Mutating a minibinder against a DUF1877 family protein

The target was a DUF1877 family protein, or possibly one domain of it. Its site combined an exposed strand, flanking loops and a largely hydrophobic patch formed by strands and a helix.

Target sequence: MSYQAMWFLIPAPADVVERHGPRLRTLLDAHAADPGNRALRRRWEREGLAPEELEELAVGLLGEDPDGLYAVWEDCGTAGPCAAVQARNRYPVLGLAHGLGPERTAGLPGWFGDVVVGPEEVRAALPAVEAVFDLDGAERRAAERRALDALRTDDLSGLFDAVLPVWRAAAEAGHGLIGAQFVP

Starting binder, 63 residues: MTFLEFLKKKIEEELPEEERKKFDFFKNLEDDDDGDPFVLVLTGKLAAFLFDVVKEYRKEFKS

The binder's strand paired with target A84 and Q86, the preceding loop ran past target R88, and its third helix covered target M6, F8, Y70, W73 and F182. All structures and changes in binding described here were predicted, not measured. Mutations are in the binder, and each variant was compared with its parent, the best design up to that point.

Variant 1. Computationally, P37→N/F38→Y bound better than the starting design. Proline had only rested against target R152, whereas asparagine also hydrogen-bonded to target N89 and the backbone of R88 and L151. Tyrosine kept phenylalanine's packing and backbone pairing while adding hydrogen bonds to target Q4 and Q86. Both mutations plausibly suited this polar surface, and the variant became the parent.

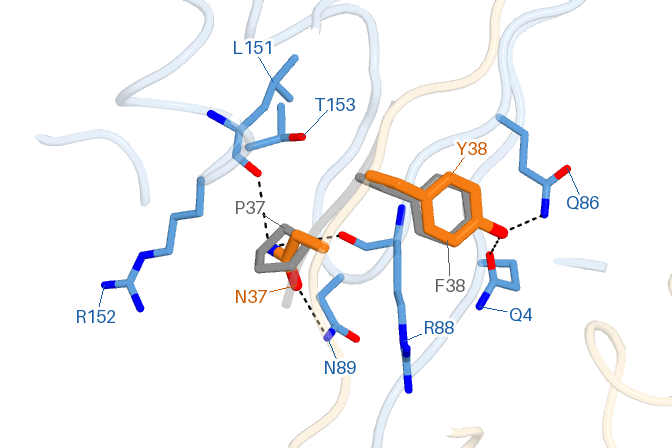
P37→N/F38→Y near target Q4, Q86, R88 and N89, with old side chains gray, new ones orange and target residues blue. The close-ups each come from a single predicted structure, whose polar contacts are dashed; a bond that most other predictions lack is treated as absent in the text.

Variant 2. F51→L/K62→L was predicted to match the parent, which was retained. Leucine 51 still reached target F8 and W73 but lost Y70, and leucine 62 only grazed target P184, where lysine had rested. An aromatic ring at 51 appeared dispensable.

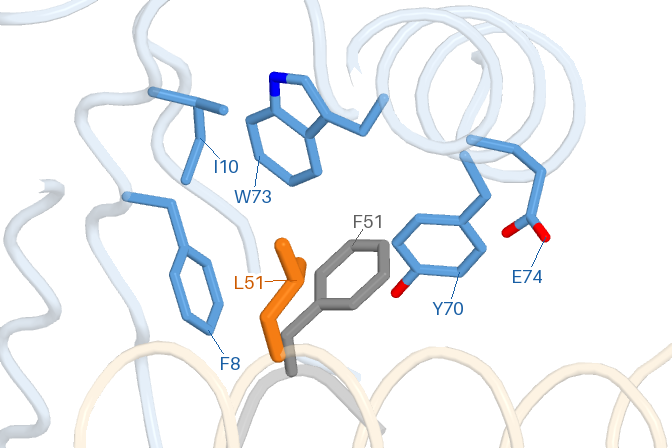
F51→L beside target F8, Y70 and W73.

Variant 3. For L4→H/Y38→T/V41→Q, the computed binding outlook was strongly negative. Threonine 38 lost tyrosine's hydrogen bonds, including the backbone pairing with target R88. Glutamine 41 gave up valine's contacts with target S157 and L159, while position 4 stayed marginal. Binder D36 also approached target D154, a like charge. Either the loop or the strand mutation could explain the loss.

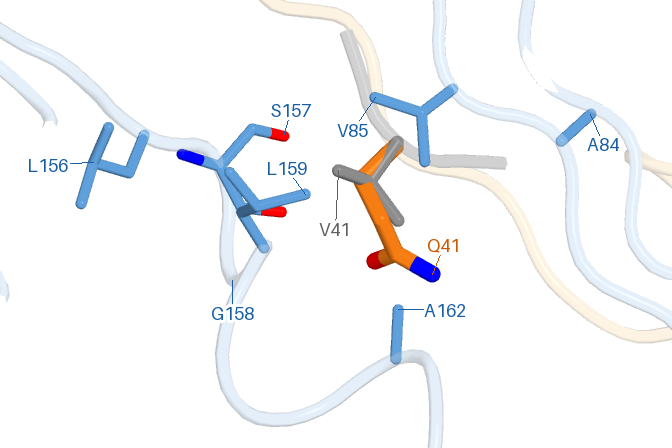
V41→Q among target V85, S157, L159 and A162.

Variant 4. Judged against the parent, F3→Y conferred improved predicted binding. The ring stayed against target Q4, M6 and P184, and the tyrosine now touched and hydrogen-bonded to target Q86. The added hydroxyl probably helped by finding a polar partner without sacrificing packing. This mutation was carried forward.

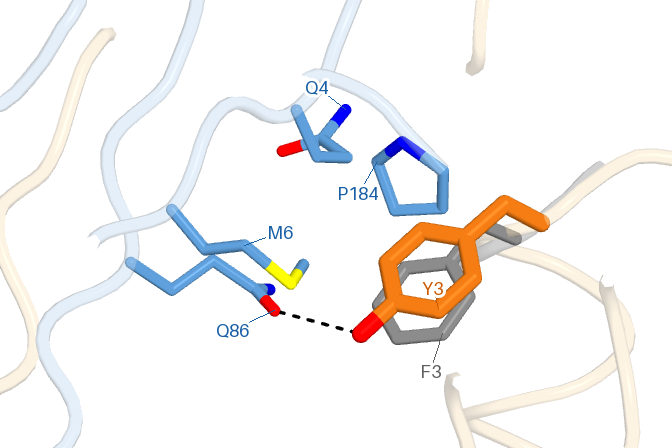
F3→Y beside target Q4, M6, Q86 and P184.

Variant 5. The modelled verdict on F51→M/V54→A/K55→F was improved binding, and all three entered the parent. Phenylalanine 55 traded lysine's salt bridge with target E74 for contact with the aromatic cluster of F8, Y70, W73 and F182. Methionine 51 kept target F8, I10 and W73 but released L69 and Y70, and alanine 54 retained valine's partners. The smaller neighbors may have made room for the new ring, although no mutation was tested alone.

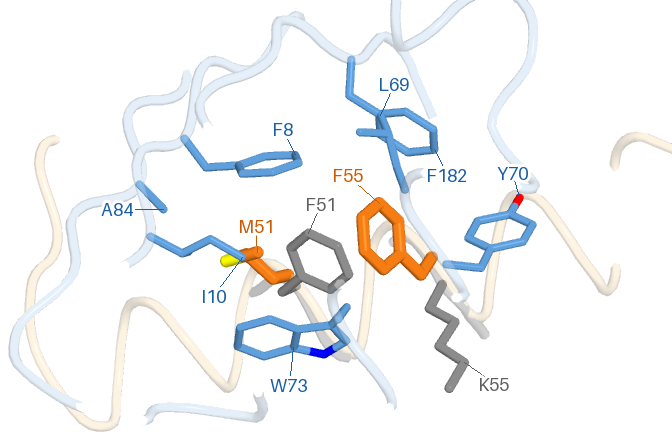
F51→M/K55→F among target F8, I10, Y70, W73 and F182.

Variant 6. The binder carrying A47→Q bound less well in the model. Alanine had sat against target A83 and A84. Glutamine lost A83 and reached the backbone of C82 with a hydrogen bond, while binder A48 lost target W73 and binder M51 shifted its contacts. The longer side chain probably disturbed a close fit.

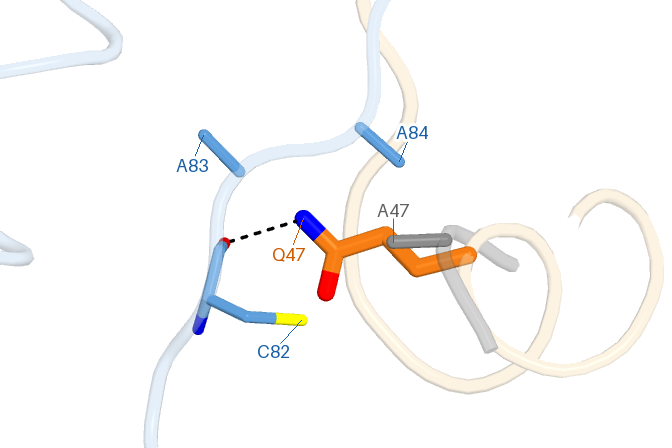
A47→Q beside target C82, A83 and A84.

Variant 7. With F25→P/A48→R/R58→Y, the parent was expected to be matched and was kept. Position 25 made no lasting target contact in either form. Arginine 48 stayed against target W73 and added a hydrogen bond to the G77 backbone. Tyrosine 58 exchanged target Y70 for P66 and lost arginine's bond to the V183 backbone. Gains and losses may have cancelled.

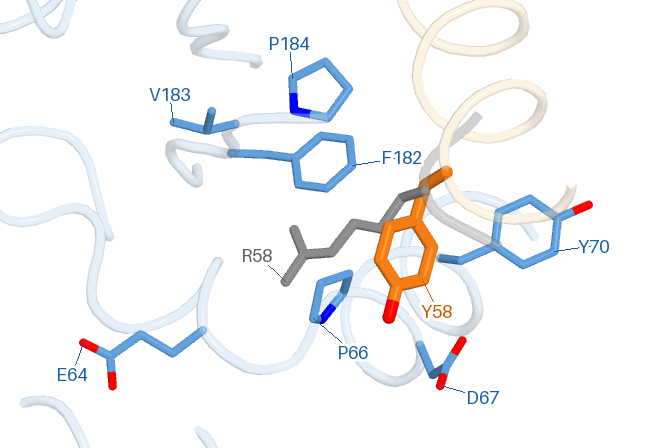
R58→Y near target P66, Y70, F182 and V183.

Variant 8. The predicted outlook for L29→V/D34→E was neutral. The shorter valine only brushed target R88, against which leucine had lain, and neither acid at 34 engaged the target consistently. These loop side chains seemed to contribute little.

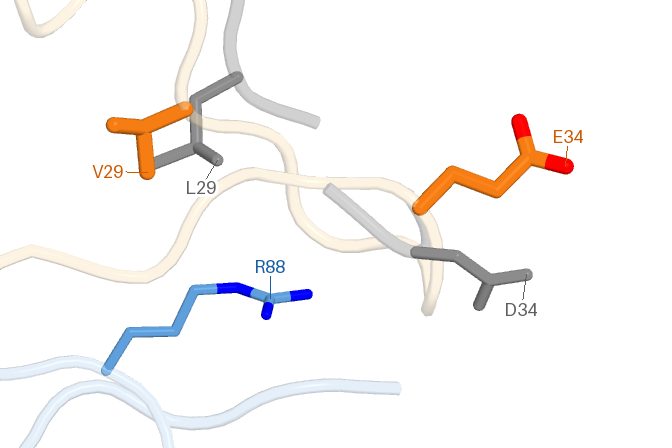
L29→V/D34→E with target R88.

Variant 9. On its own, R58→Y conferred no appreciable change in computed binding. Tyrosine kept target F182, met P66 and hydrogen-bonded to D67, replacing arginine's contacts with Y70 and V183. Binder K62 also lost target P184. The end of the helix apparently tolerated either arrangement.

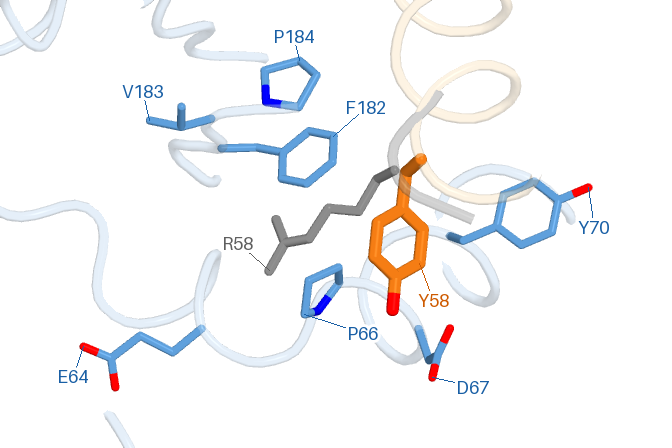
R58→Y near target P66, D67, F182 and V183.

Variant 10. The prediction for L29→Y/Y38→N/K59→P was greatly reduced binding. Asparagine, though polar, reproduced neither tyrosine's bonds to target Q4 and Q86 nor its backbone pairing with R88, and binder D36 again neared target D154. Tyrosine 29 made little contact with target R88. Proline 59 lost target Y70 and may have strained the helix, so the damage could not be assigned to position 38 alone.

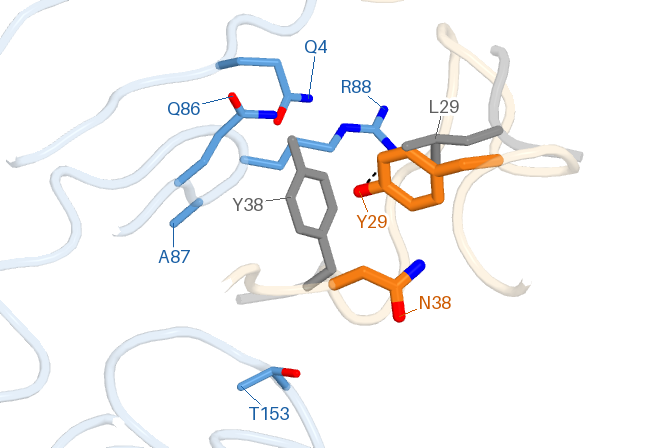
L29→Y/Y38→N near target Q4, Q86 and R88.

Variant 11. Computationally, A54→T bound comparably to the parent. Threonine kept target F182 and P184 but lost M6, and binder Y38 lost its hold on target Q4. A modest increase in size was evidently tolerated without benefit.

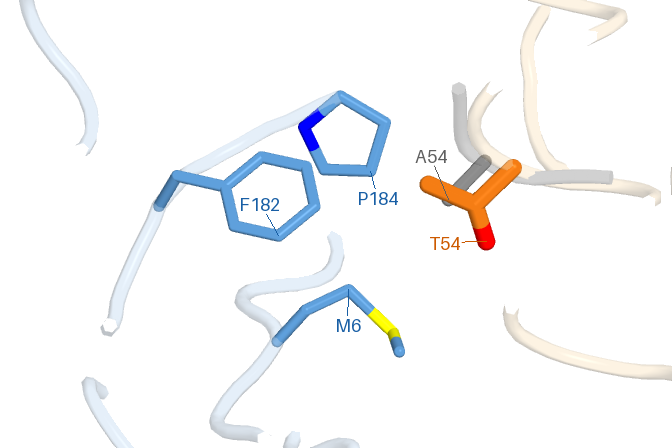
A54→T beside target M6, F182 and P184.

Variant 12. A48→R/R58→Y was expected to leave the parent matched as a binder. As in variant 7, arginine 48 reached the target G77 backbone, and tyrosine 58 lay against P66 and F182 without the V183 bond. The similar result suggested that F25→P had mattered little there.

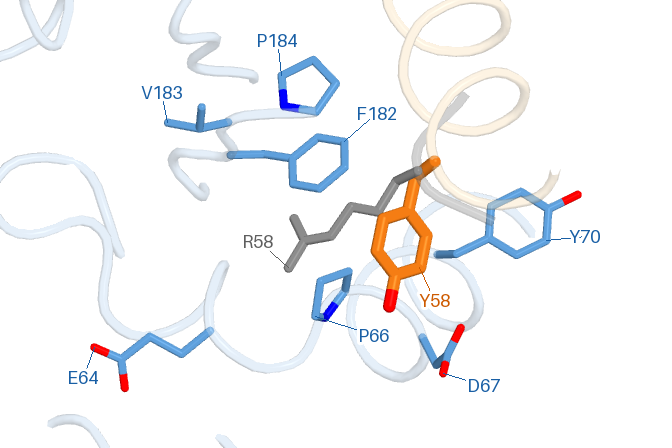
R58→Y with target P66, Y70, F182 and V183.

Variant 13. For G35→D/T43→V, the modelled outlook was neutral. Aspartate lost the backbone hydrogen bond that glycine had made to target R88, and formed no lasting replacement. Valine, like threonine, only skimmed target C82 and A83. Neither position appeared critical.

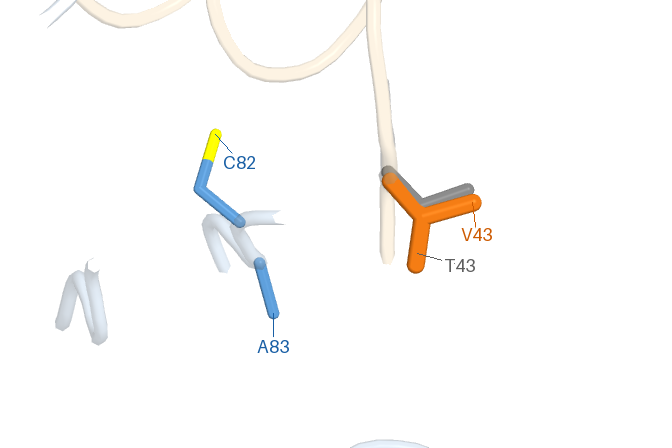
T43→V near target C82 and A83.

Variant 14. Relative to the parent, L40→F/V41→H/A54→W diminished predicted binding. Position 40 kept its backbone pairing with target Q86. Histidine 41 added hydrogen bonds to the backbone of target S157 and G158 but lost L159. Tryptophan 54 spread to target Q4, A5, Q86 and V183, while binder R58 lost target F182 and V183. The added contacts did not explain the decline; crowding, or burial of a polar ring, might have.

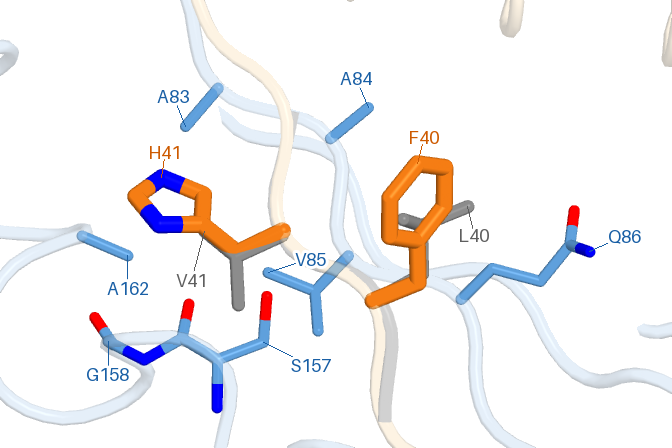
L40→F/V41→H near target V85, Q86, S157 and G158.

Variant 15. The computed verdict on Y3→F/Y38→I/F55→K was much weaker binding. Phenylalanine 3 lost the bond to target Q86, and lysine 55 regained target E74 at the expense of F8, W73 and F182. Isoleucine 38 lost tyrosine's packing and hydrogen bonds, with binder D36 once more near target D154. Every variant that removed Y38 had fared far worse in prediction, which implicated it, although other mutations always accompanied its loss.

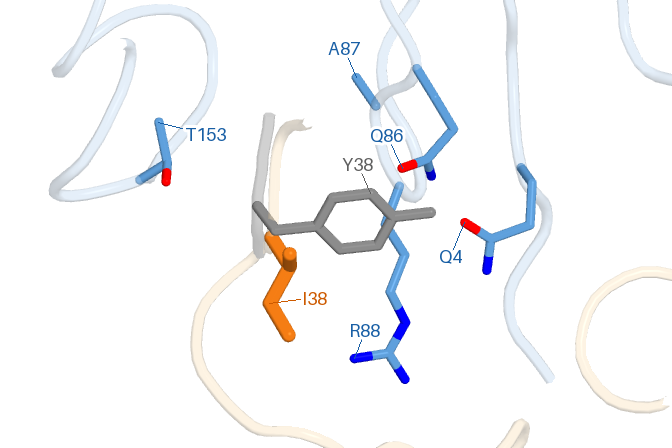
Y38→I near target Q4, Q86, A87 and R88.

Variant 16. In the model, D31→N/L50→G/F55→L bound unfavorably compared with the parent. Position 31 lost its backbone bonds to target S2. Glycine 50 removed leucine's packing against target M6 and Q86 and may have destabilized the helix. Leucine 55 kept most of the aromatic cluster but exchanged target F8 for L69. Any of these could have contributed.

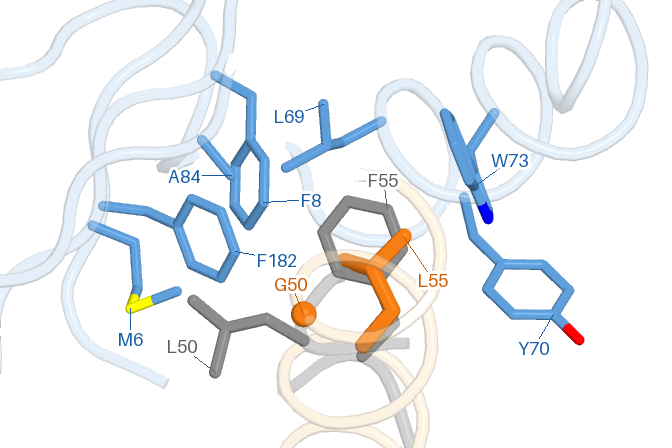
L50→G/F55→L among target M6, F8, Y70 and W73.

Variant 17. D34→E was predicted to perform about as well as the parent, which was retained. Aspartate had no stable target partner, and the longer glutamate only grazed target R88, consistent with a peripheral position.

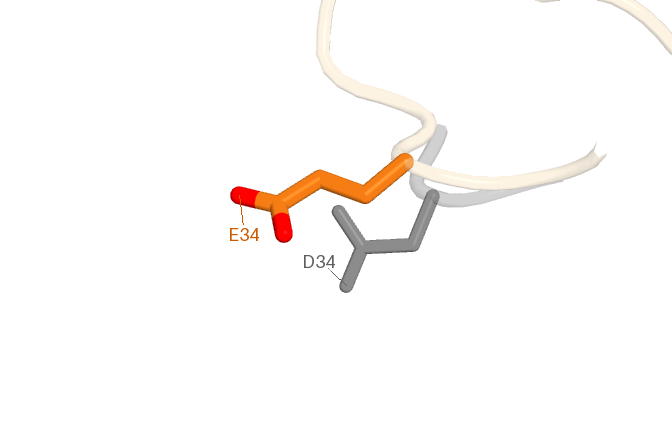
D34→E, with no target residue close enough to be drawn.

The best design was variant 5, carrying F3→Y/P37→N/F38→Y/F51→M/V54→A/K55→F. It was predicted to bind far better than the starting design, with a confidently modelled interface.

Final binder: MTYLEFLKKKIEEELPEEERKKFDFFKNLEDDDDGDNYVLVLTGKLAAFLMDVAFEYRKEFKS

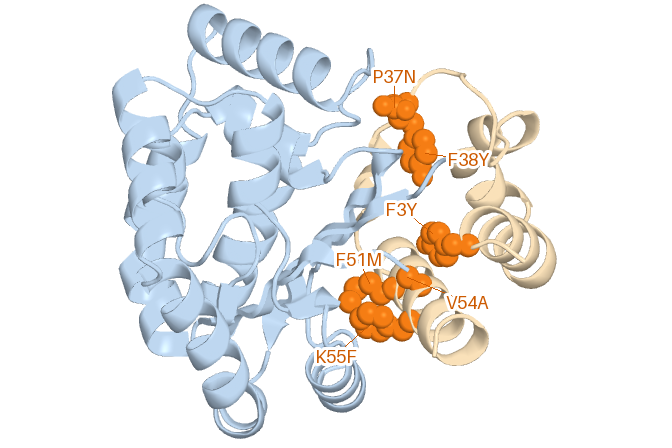
The final complex, with the target pale blue, the binder pale orange and side chains that differ from the start as orange spheres.

For this target, the predictions favored a binder whose backbone paired with target A84, Q86 and R88 through positions 42, 40 and 38. Around that pairing, they favored tyrosines at binder 3 and 38, combining ring packing with hydrogen bonds to target Q86, and an asparagine at 37 to engage the neighboring loops. A compact hydrophobic residue at 41 suited target V85 and L159.

On the binder helix, the favored arrangement was alanine at 47, hydrophobic side chains at 50 and 51, a small residue at 54 and phenylalanine at 55 against the target's aromatic cluster. Binder positions 29, 34, 35, 43, 48 and 58 tolerated the replacements made in the neutral variants. The predictions argued against glutamine at 47 and, on the evidence of combined mutations only, against a nonaromatic residue at 38, a larger polar one at 41, glycine at 50 and tryptophan at 54. Extra hydrogen bonds alone did not ensure better predicted binding when they came at the cost of existing packing.